# Antibody Fv design against peroxiredoxin

The starting design was an antibody Fv that sat across a mostly helical patch of peroxiredoxin and the loops bordering it, with both its heavy chain (HC) and light chain (LC) in contact. All structures and outcomes here were computed predictions, and none came from an assay.

Starting design: VH: QVQLVQSGAEVKKPGASVKVSCKAFGYSFNIGFMHWVRQAPGQGLEWVGWINLGNGKTNYAQKFQGRVTMTRDTSISTAYMELSRLRSDDTAVYYCARTGEEVYIFFAMVYWGQGTMVTVSS VL: DIQMTQSPSSVSASVGDRVTIACRASQSIHSLLNWYQQRPGKAPQLLIYAASYLLSGVPSRFSGSGSGTDFTLTINSLQPEDFATYYCQQNYNKTFTFGGGTKLEIK

Target: MPNKLSMVVFSGTVDKLYPAAIMASGAVAMGMDVEIFLTFYGLDSFRQGQPQTNQKMDVNYAELAPMLAQLMKEKNVPSWYDMLLQAKSMGNVKVHACAMTLDLMGMKKEHLDPIVDDVVGVGEFVSNAKEGEITLFL

Numbering is sequential along each chain. Antibody residues are marked HC or LC, and unmarked residues belong to the target.

The HC covered the target from Ile22 to Gly31, with HC Phe107 bridging to Gln86, Ala87 and Met90. The LC followed the stretch from Asn76 to Gly91. Aromatic rings from both chains gathered around Met90. Each step made replacements in the baseline, the best design up to that point, and was compared with it.

1. LC N91H and LC K94G left the modelled interaction about as strong as before. LC His91 lay against Gln86 but lacked the backbone hydrogen bond that the asparagine had made to Ser89. LC Gly94 kept its own backbone bond to Ser89, which needs no side chain, while giving up the lysine's contacts with Met90 and Gly91. The starting design remained the baseline.

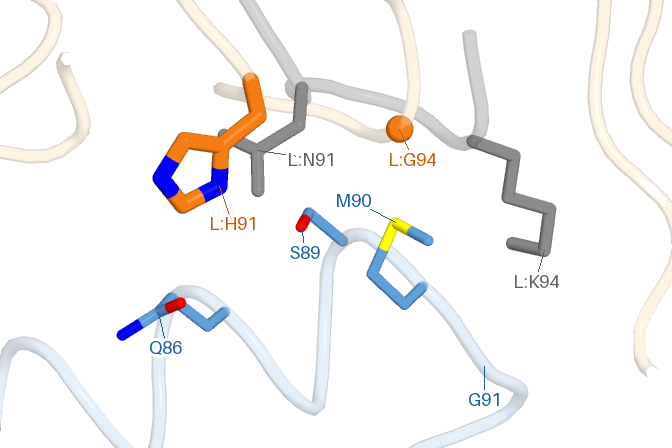
LC N91H and LC K94G, with old side chains in gray, new in orange, and target Gln86, Ser89, Met90 and Gly91 in blue. In every panel, a dashed line is a polar contact in that particular model; the text goes by what most predictions agree on, which may be fewer bonds.

2. With HC Y104W and LC H30Q, the modelled interaction got stronger, and both replacements entered the baseline. The tyrosine had touched Val77 and Pro78, whereas HC Trp104 rested on Pro78 alone. LC Gln30 met Leu85 as the histidine had, and HC Ile31 gained contact with Ala29. A broad indole ring suits a proline surface, but the contacts did not clearly explain the gain.

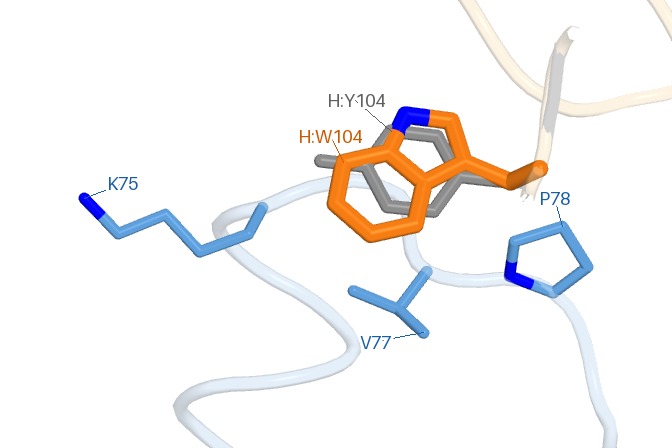
HC Y104W beside target Lys75, Val77 and Pro78.

3. HC N52M and LC Q30M made the design less likely to bind, by the model, and were dropped. HC Asn52 had hydrogen-bonded to the backbone of Val28. Methionine, whose side chain cannot donate such a bond, only grazed Gly31 and Met90. HC Ile31 also left Ala29, and HC Asn55 no longer nestled against Gly31. Since LC Met30 still touched Leu85, the HC replacement seemed the likelier cause.

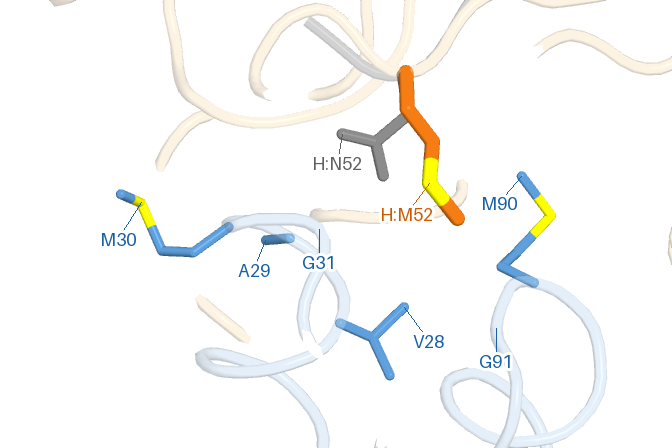
HC N52M with target Val28 through Gly31, Met90 and Gly91.

4. HC G32V, LC N93S and LC K94N together weakened the modelled interaction, so none was kept. HC Val32 lost the glycine's backbone bond to Ala29, and HC Asn52 and HC Asn55 lost their bonds to the same stretch, perhaps because a branched side chain did not fit. LC Asn94 gave up the bond to Ser89 and the contacts with Met90 and Gly91, while LC position 93 stayed marginal. A new bond from LC Gln30 to Tyr81 did not compensate.

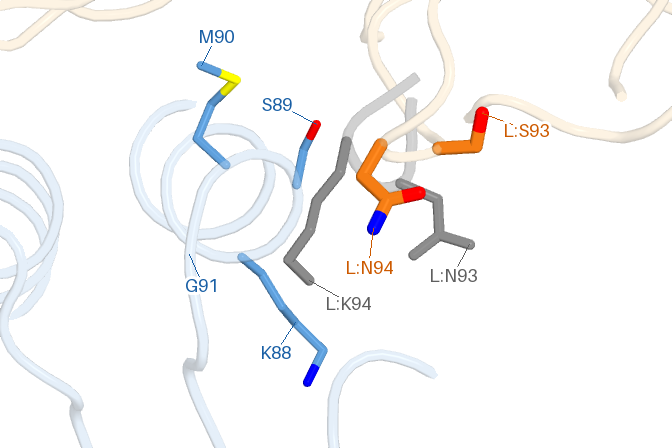
LC K94N and LC N93S near target Lys88, Ser89, Met90 and Gly91.

5. After LC S31T and LC N93L, predicted binding was essentially unchanged. LC Thr31 retained a hydroxyl and, like the serine, hydrogen-bonded to Asp82. LC Leu93 made a backbone bond to Ser89, which the asparagine had only brushed. That extra bond brought no evident benefit, and the baseline stood.

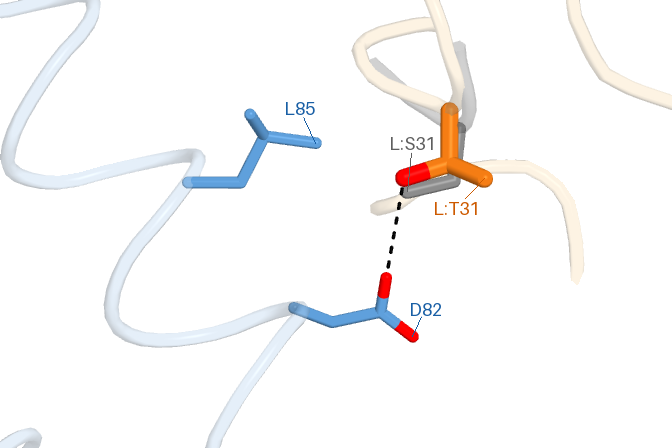
LC S31T beside target Asp82 and Leu85.

6. HC G54A, HC F106Y and LC N91H strengthened the modelled interaction and were all carried forward. The added methyl of HC Ala54 turned a glancing contact with Met30 into close packing. HC Tyr106 covered Ser25, Gly26 and Ala29 as phenylalanine had. LC His91 kept the backbone bond to Ser89 this time, added a side-chain bond to it and leaned on Gln86. Nearby, LC Leu32 reached Ser89, while HC Asn55 lost its packing against Gly31. Better nonpolar contact and the added bond were both plausible contributors.

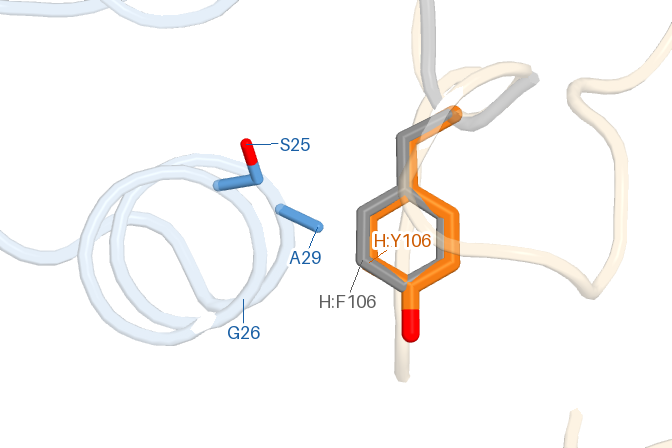
HC F106Y over target Ser25, Gly26 and Ala29.

7. With HC F33M and LC L32S, the model judged binding less likely, and the pair was discarded. HC Phe33 had spanned Val28 and Met90, but methionine only skimmed Met90. LC Ser32 exchanged the leucine's packing against Leu85, Gln86 and Ser89 for a hydrogen bond to Ser89. HC Trp50 also lost Met90, and HC Asn52 its bond to Val28. New contacts elsewhere, including HC Val103 with Met83, apparently could not make up for the lost hydrophobic fit.

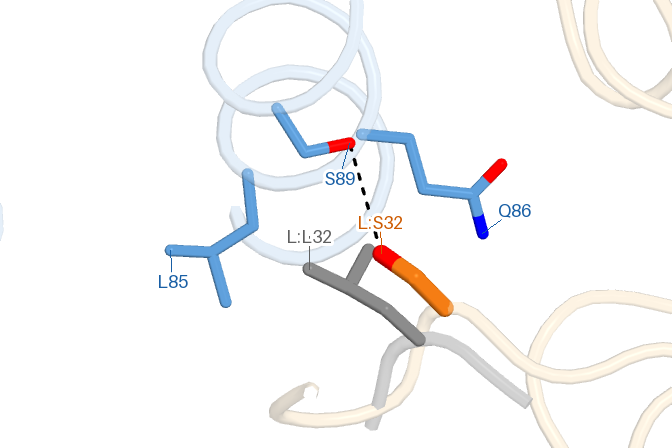
LC L32S with target Leu85, Gln86 and Ser89.

8. HC I31E and LC H91Q made little difference to predicted binding and were not adopted. HC Glu31 hardly reached Ala29 and Met30, where isoleucine had sat snugly. LC Gln91 lost the contact with Gln86 but preserved the backbone and side-chain bonds to Ser89. This suggested that an amide could stand in for the imidazole, and that the lost packing mattered little.

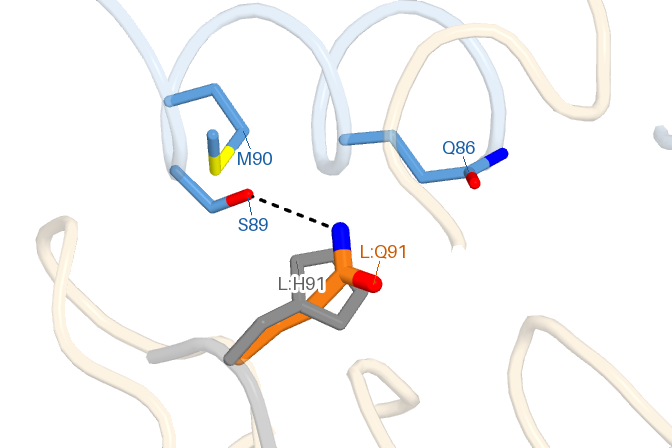
LC H91Q near target Gln86, Ser89 and Met90.

9. LC S31T and LC A50V made the design more likely to bind, by the model, and it became the baseline. Alanine had scarcely reached Gln86, whereas the larger LC Val50 fitted against both Asp82 and Gln86. LC Thr31 kept the bond to Asp82. LC Tyr53 gained contact with Asn76 but lost its bonds to Ser79 and Asp82, and LC Leu32 left Ser89. As the threonine had appeared without benefit in step 5, gap filling by valine was the likelier explanation, though it was never tested alone.

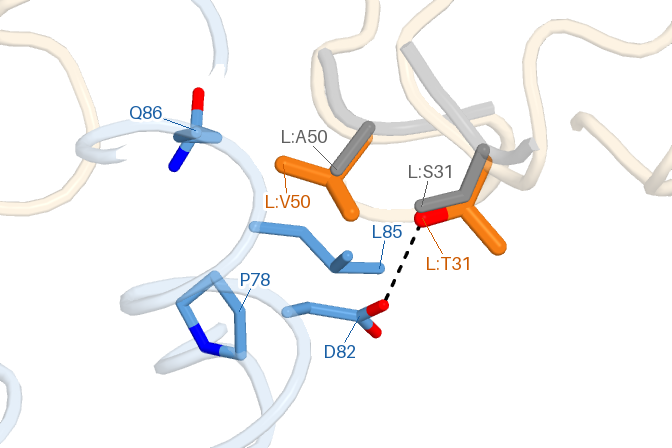
LC S31T and LC A50V with target Pro78, Asp82, Leu85 and Gln86.

10. HC W104Y and LC F96W gave a modelled interaction on a par with the baseline, which was retained. By now HC Trp104 touched Val77, Pro78 and Met83 and made a backbone bond to Gln86, whereas tyrosine held only Pro78. LC Trp96 met Met90 as phenylalanine had, and LC Lys94 lost its bond to Ser89. The contacts did not explain why these losses cost so little, and the result cautioned against crediting step 2 to tryptophan alone.

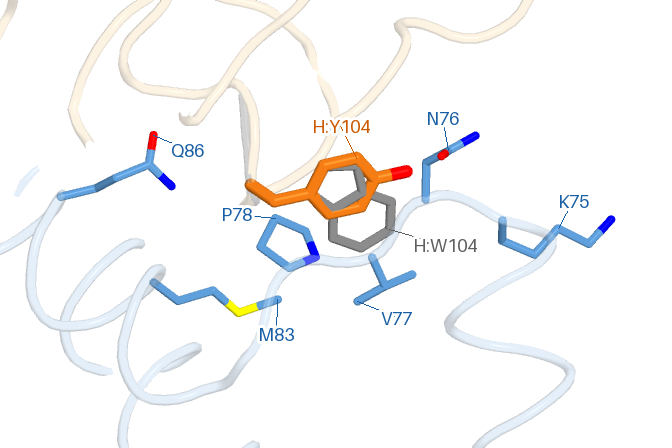
HC W104Y among target Lys75 through Pro78, Met83 and Gln86.

11. Under HC I31T and LC Q30H, predicted binding held level, and the baseline stayed. HC Thr31 traded nonpolar contact with Ala29 and Met30 for a hydrogen bond to the Ala29 backbone, possibly an even exchange. LC His30 lay against Leu85 just as glutamine had, and LC Val50 picked up Pro78.

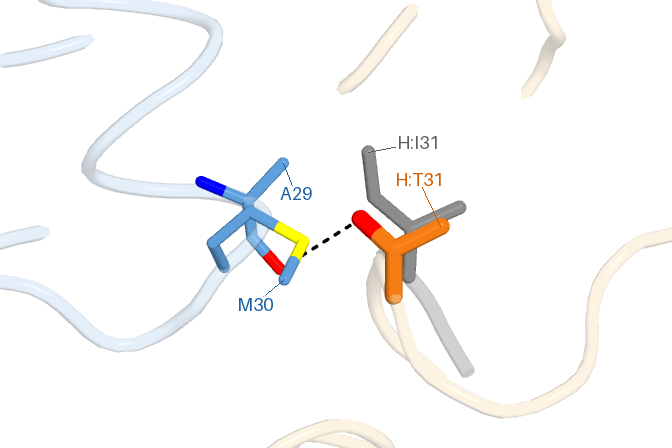
HC I31T beside target Ala29 and Met30.

12. LC Q30Y and LC Y92Q left the design about as likely to bind, by the model, and were set aside. LC Tyr30 touched Leu85, like every residue tried there, so that contact seemed undemanding. LC position 92 stayed at the fringe of Ser89 with either side chain, and LC Val50 again reached Pro78.

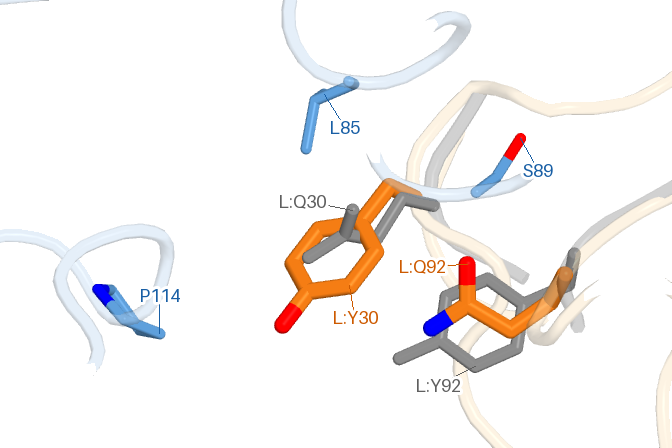
LC Q30Y and LC Y92Q with target Leu85, Ser89 and Pro114.

13. With HC F107N and LC Y49R, the modelled interaction got weaker, and neither was kept. HC Phe107 had lodged among Ser25, Val28, Gln86, Ala87 and Met90. Asparagine bonded to Ser89 and the Gln86 backbone but lost Ser25, Val28 and Ala87. LC Arg49 reproduced the tyrosine's contacts with Asn76 and Pro78. Elsewhere, LC Tyr53 regained its bonds, while HC Trp104, HC Tyr106 and LC Leu54 shed contacts. Probably a small polar side chain could not replace a ring in this largely nonpolar hollow.

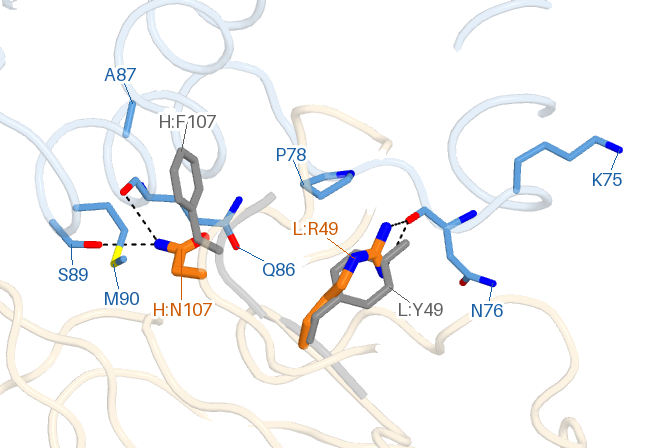
HC F107N and LC Y49R with target Asn76, Pro78, Gln86, Ala87, Ser89 and Met90.

14. HC I31V, HC W50Y and LC Y92H produced no clear change in predicted binding, so the baseline held. HC Val31 still covered Ala29 and Met30, and HC Tyr50 kept an aromatic ring against Met90, both being conservative replacements. LC His92 made no lasting contact, but the tyrosine had only brushed Ser89.

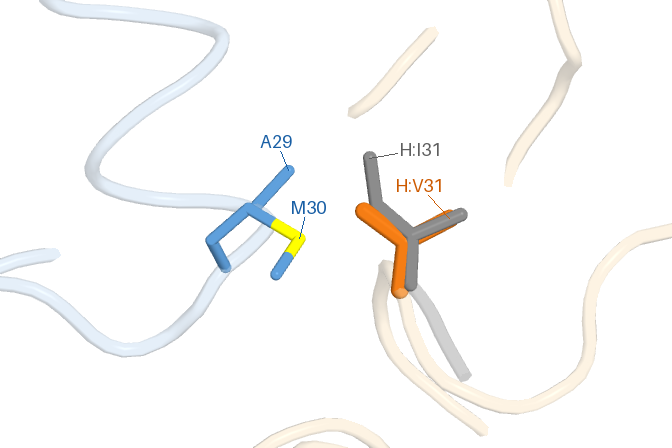
HC I31V next to target Ala29 and Met30.

15. HC N52Q and LC H91N left the modelled interaction much the same and were not carried forward. HC Gln52 kept the bond to the Val28 backbone but lacked the one that asparagine by then made to Ala29. LC Asn91 retained only its backbone bond to Ser89. HC Ile31 lost Ala29 and HC Asn55 its bond to Gly31, while LC Tyr53 bonded again to Ser79 and Asp82. Set beside step 3, this suggested that an amide at HC position 52 mattered more than its length.

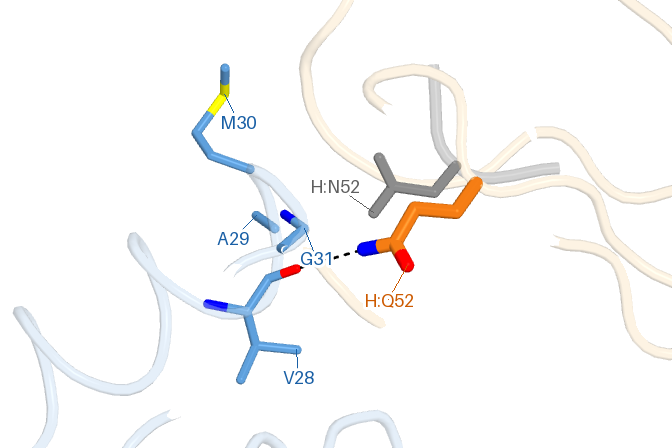
HC N52Q along target Val28, Ala29, Met30 and Gly31.

The best design was the baseline from step 9, which was far more likely to bind than the start, by the model, and had a confidently predicted interface. It carried HC G54A, HC Y104W, HC F106Y, LC H30Q, LC S31T, LC A50V and LC N91H.

Final design: VH: QVQLVQSGAEVKKPGASVKVSCKAFGYSFNIGFMHWVRQAPGQGLEWVGWINLANGKTNYAQKFQGRVTMTRDTSISTAYMELSRLRSDDTAVYYCARTGEEVWIYFAMVYWGQGTMVTVSS VL: DIQMTQSPSSVSASVGDRVTIACRASQSIQTLLNWYQQRPGKAPQLLIYVASYLLSGVPSRFSGSGSGTDFTLTINSLQPEDFATYYCQQHYNKTFTFGGGTKLEIK

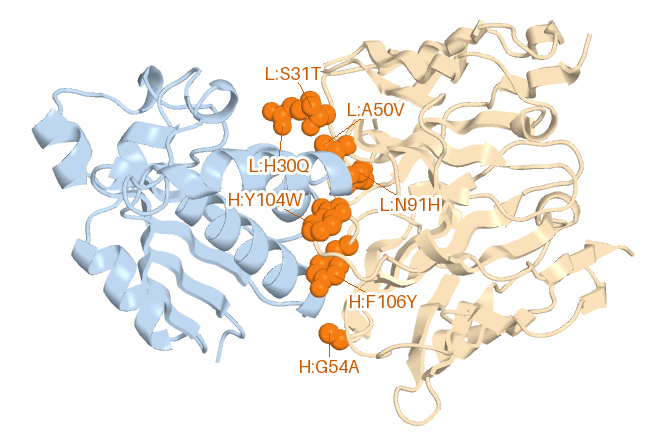
The final complex, with the target in pale blue, the antibody in pale orange and side chains that differ from the start as orange spheres.

The predictions favored a hydrophobic centre: HC Phe107 between Val28 and Met90, aromatic rings at HC 33, HC 50 and LC 96 around Met90, and LC Leu32 against Leu85 and Gln86. Further rings at HC 104 and HC 106 covered Pro78 and the helix around Gly26. Slightly larger nonpolar side chains at loose contacts, HC Ala54 and LC Val50, accompanied gains, though always alongside other replacements.

Around that centre, the predictions favored glycine at HC 32 and an amide at HC 52 facing the target backbone, with a hydroxyl at LC 31 for Asp82 and a polar residue at LC 91 beside Ser89. HC 31, LC 30 and LC 92 tolerated variety. The changes to avoid, judging from combined replacements, were added bulk at HC 32, loss of the hydrogen-bond donor at HC 52, removal of the rings at HC 33 or HC 107, and a small polar residue at LC 32, even where new hydrogen bonds formed.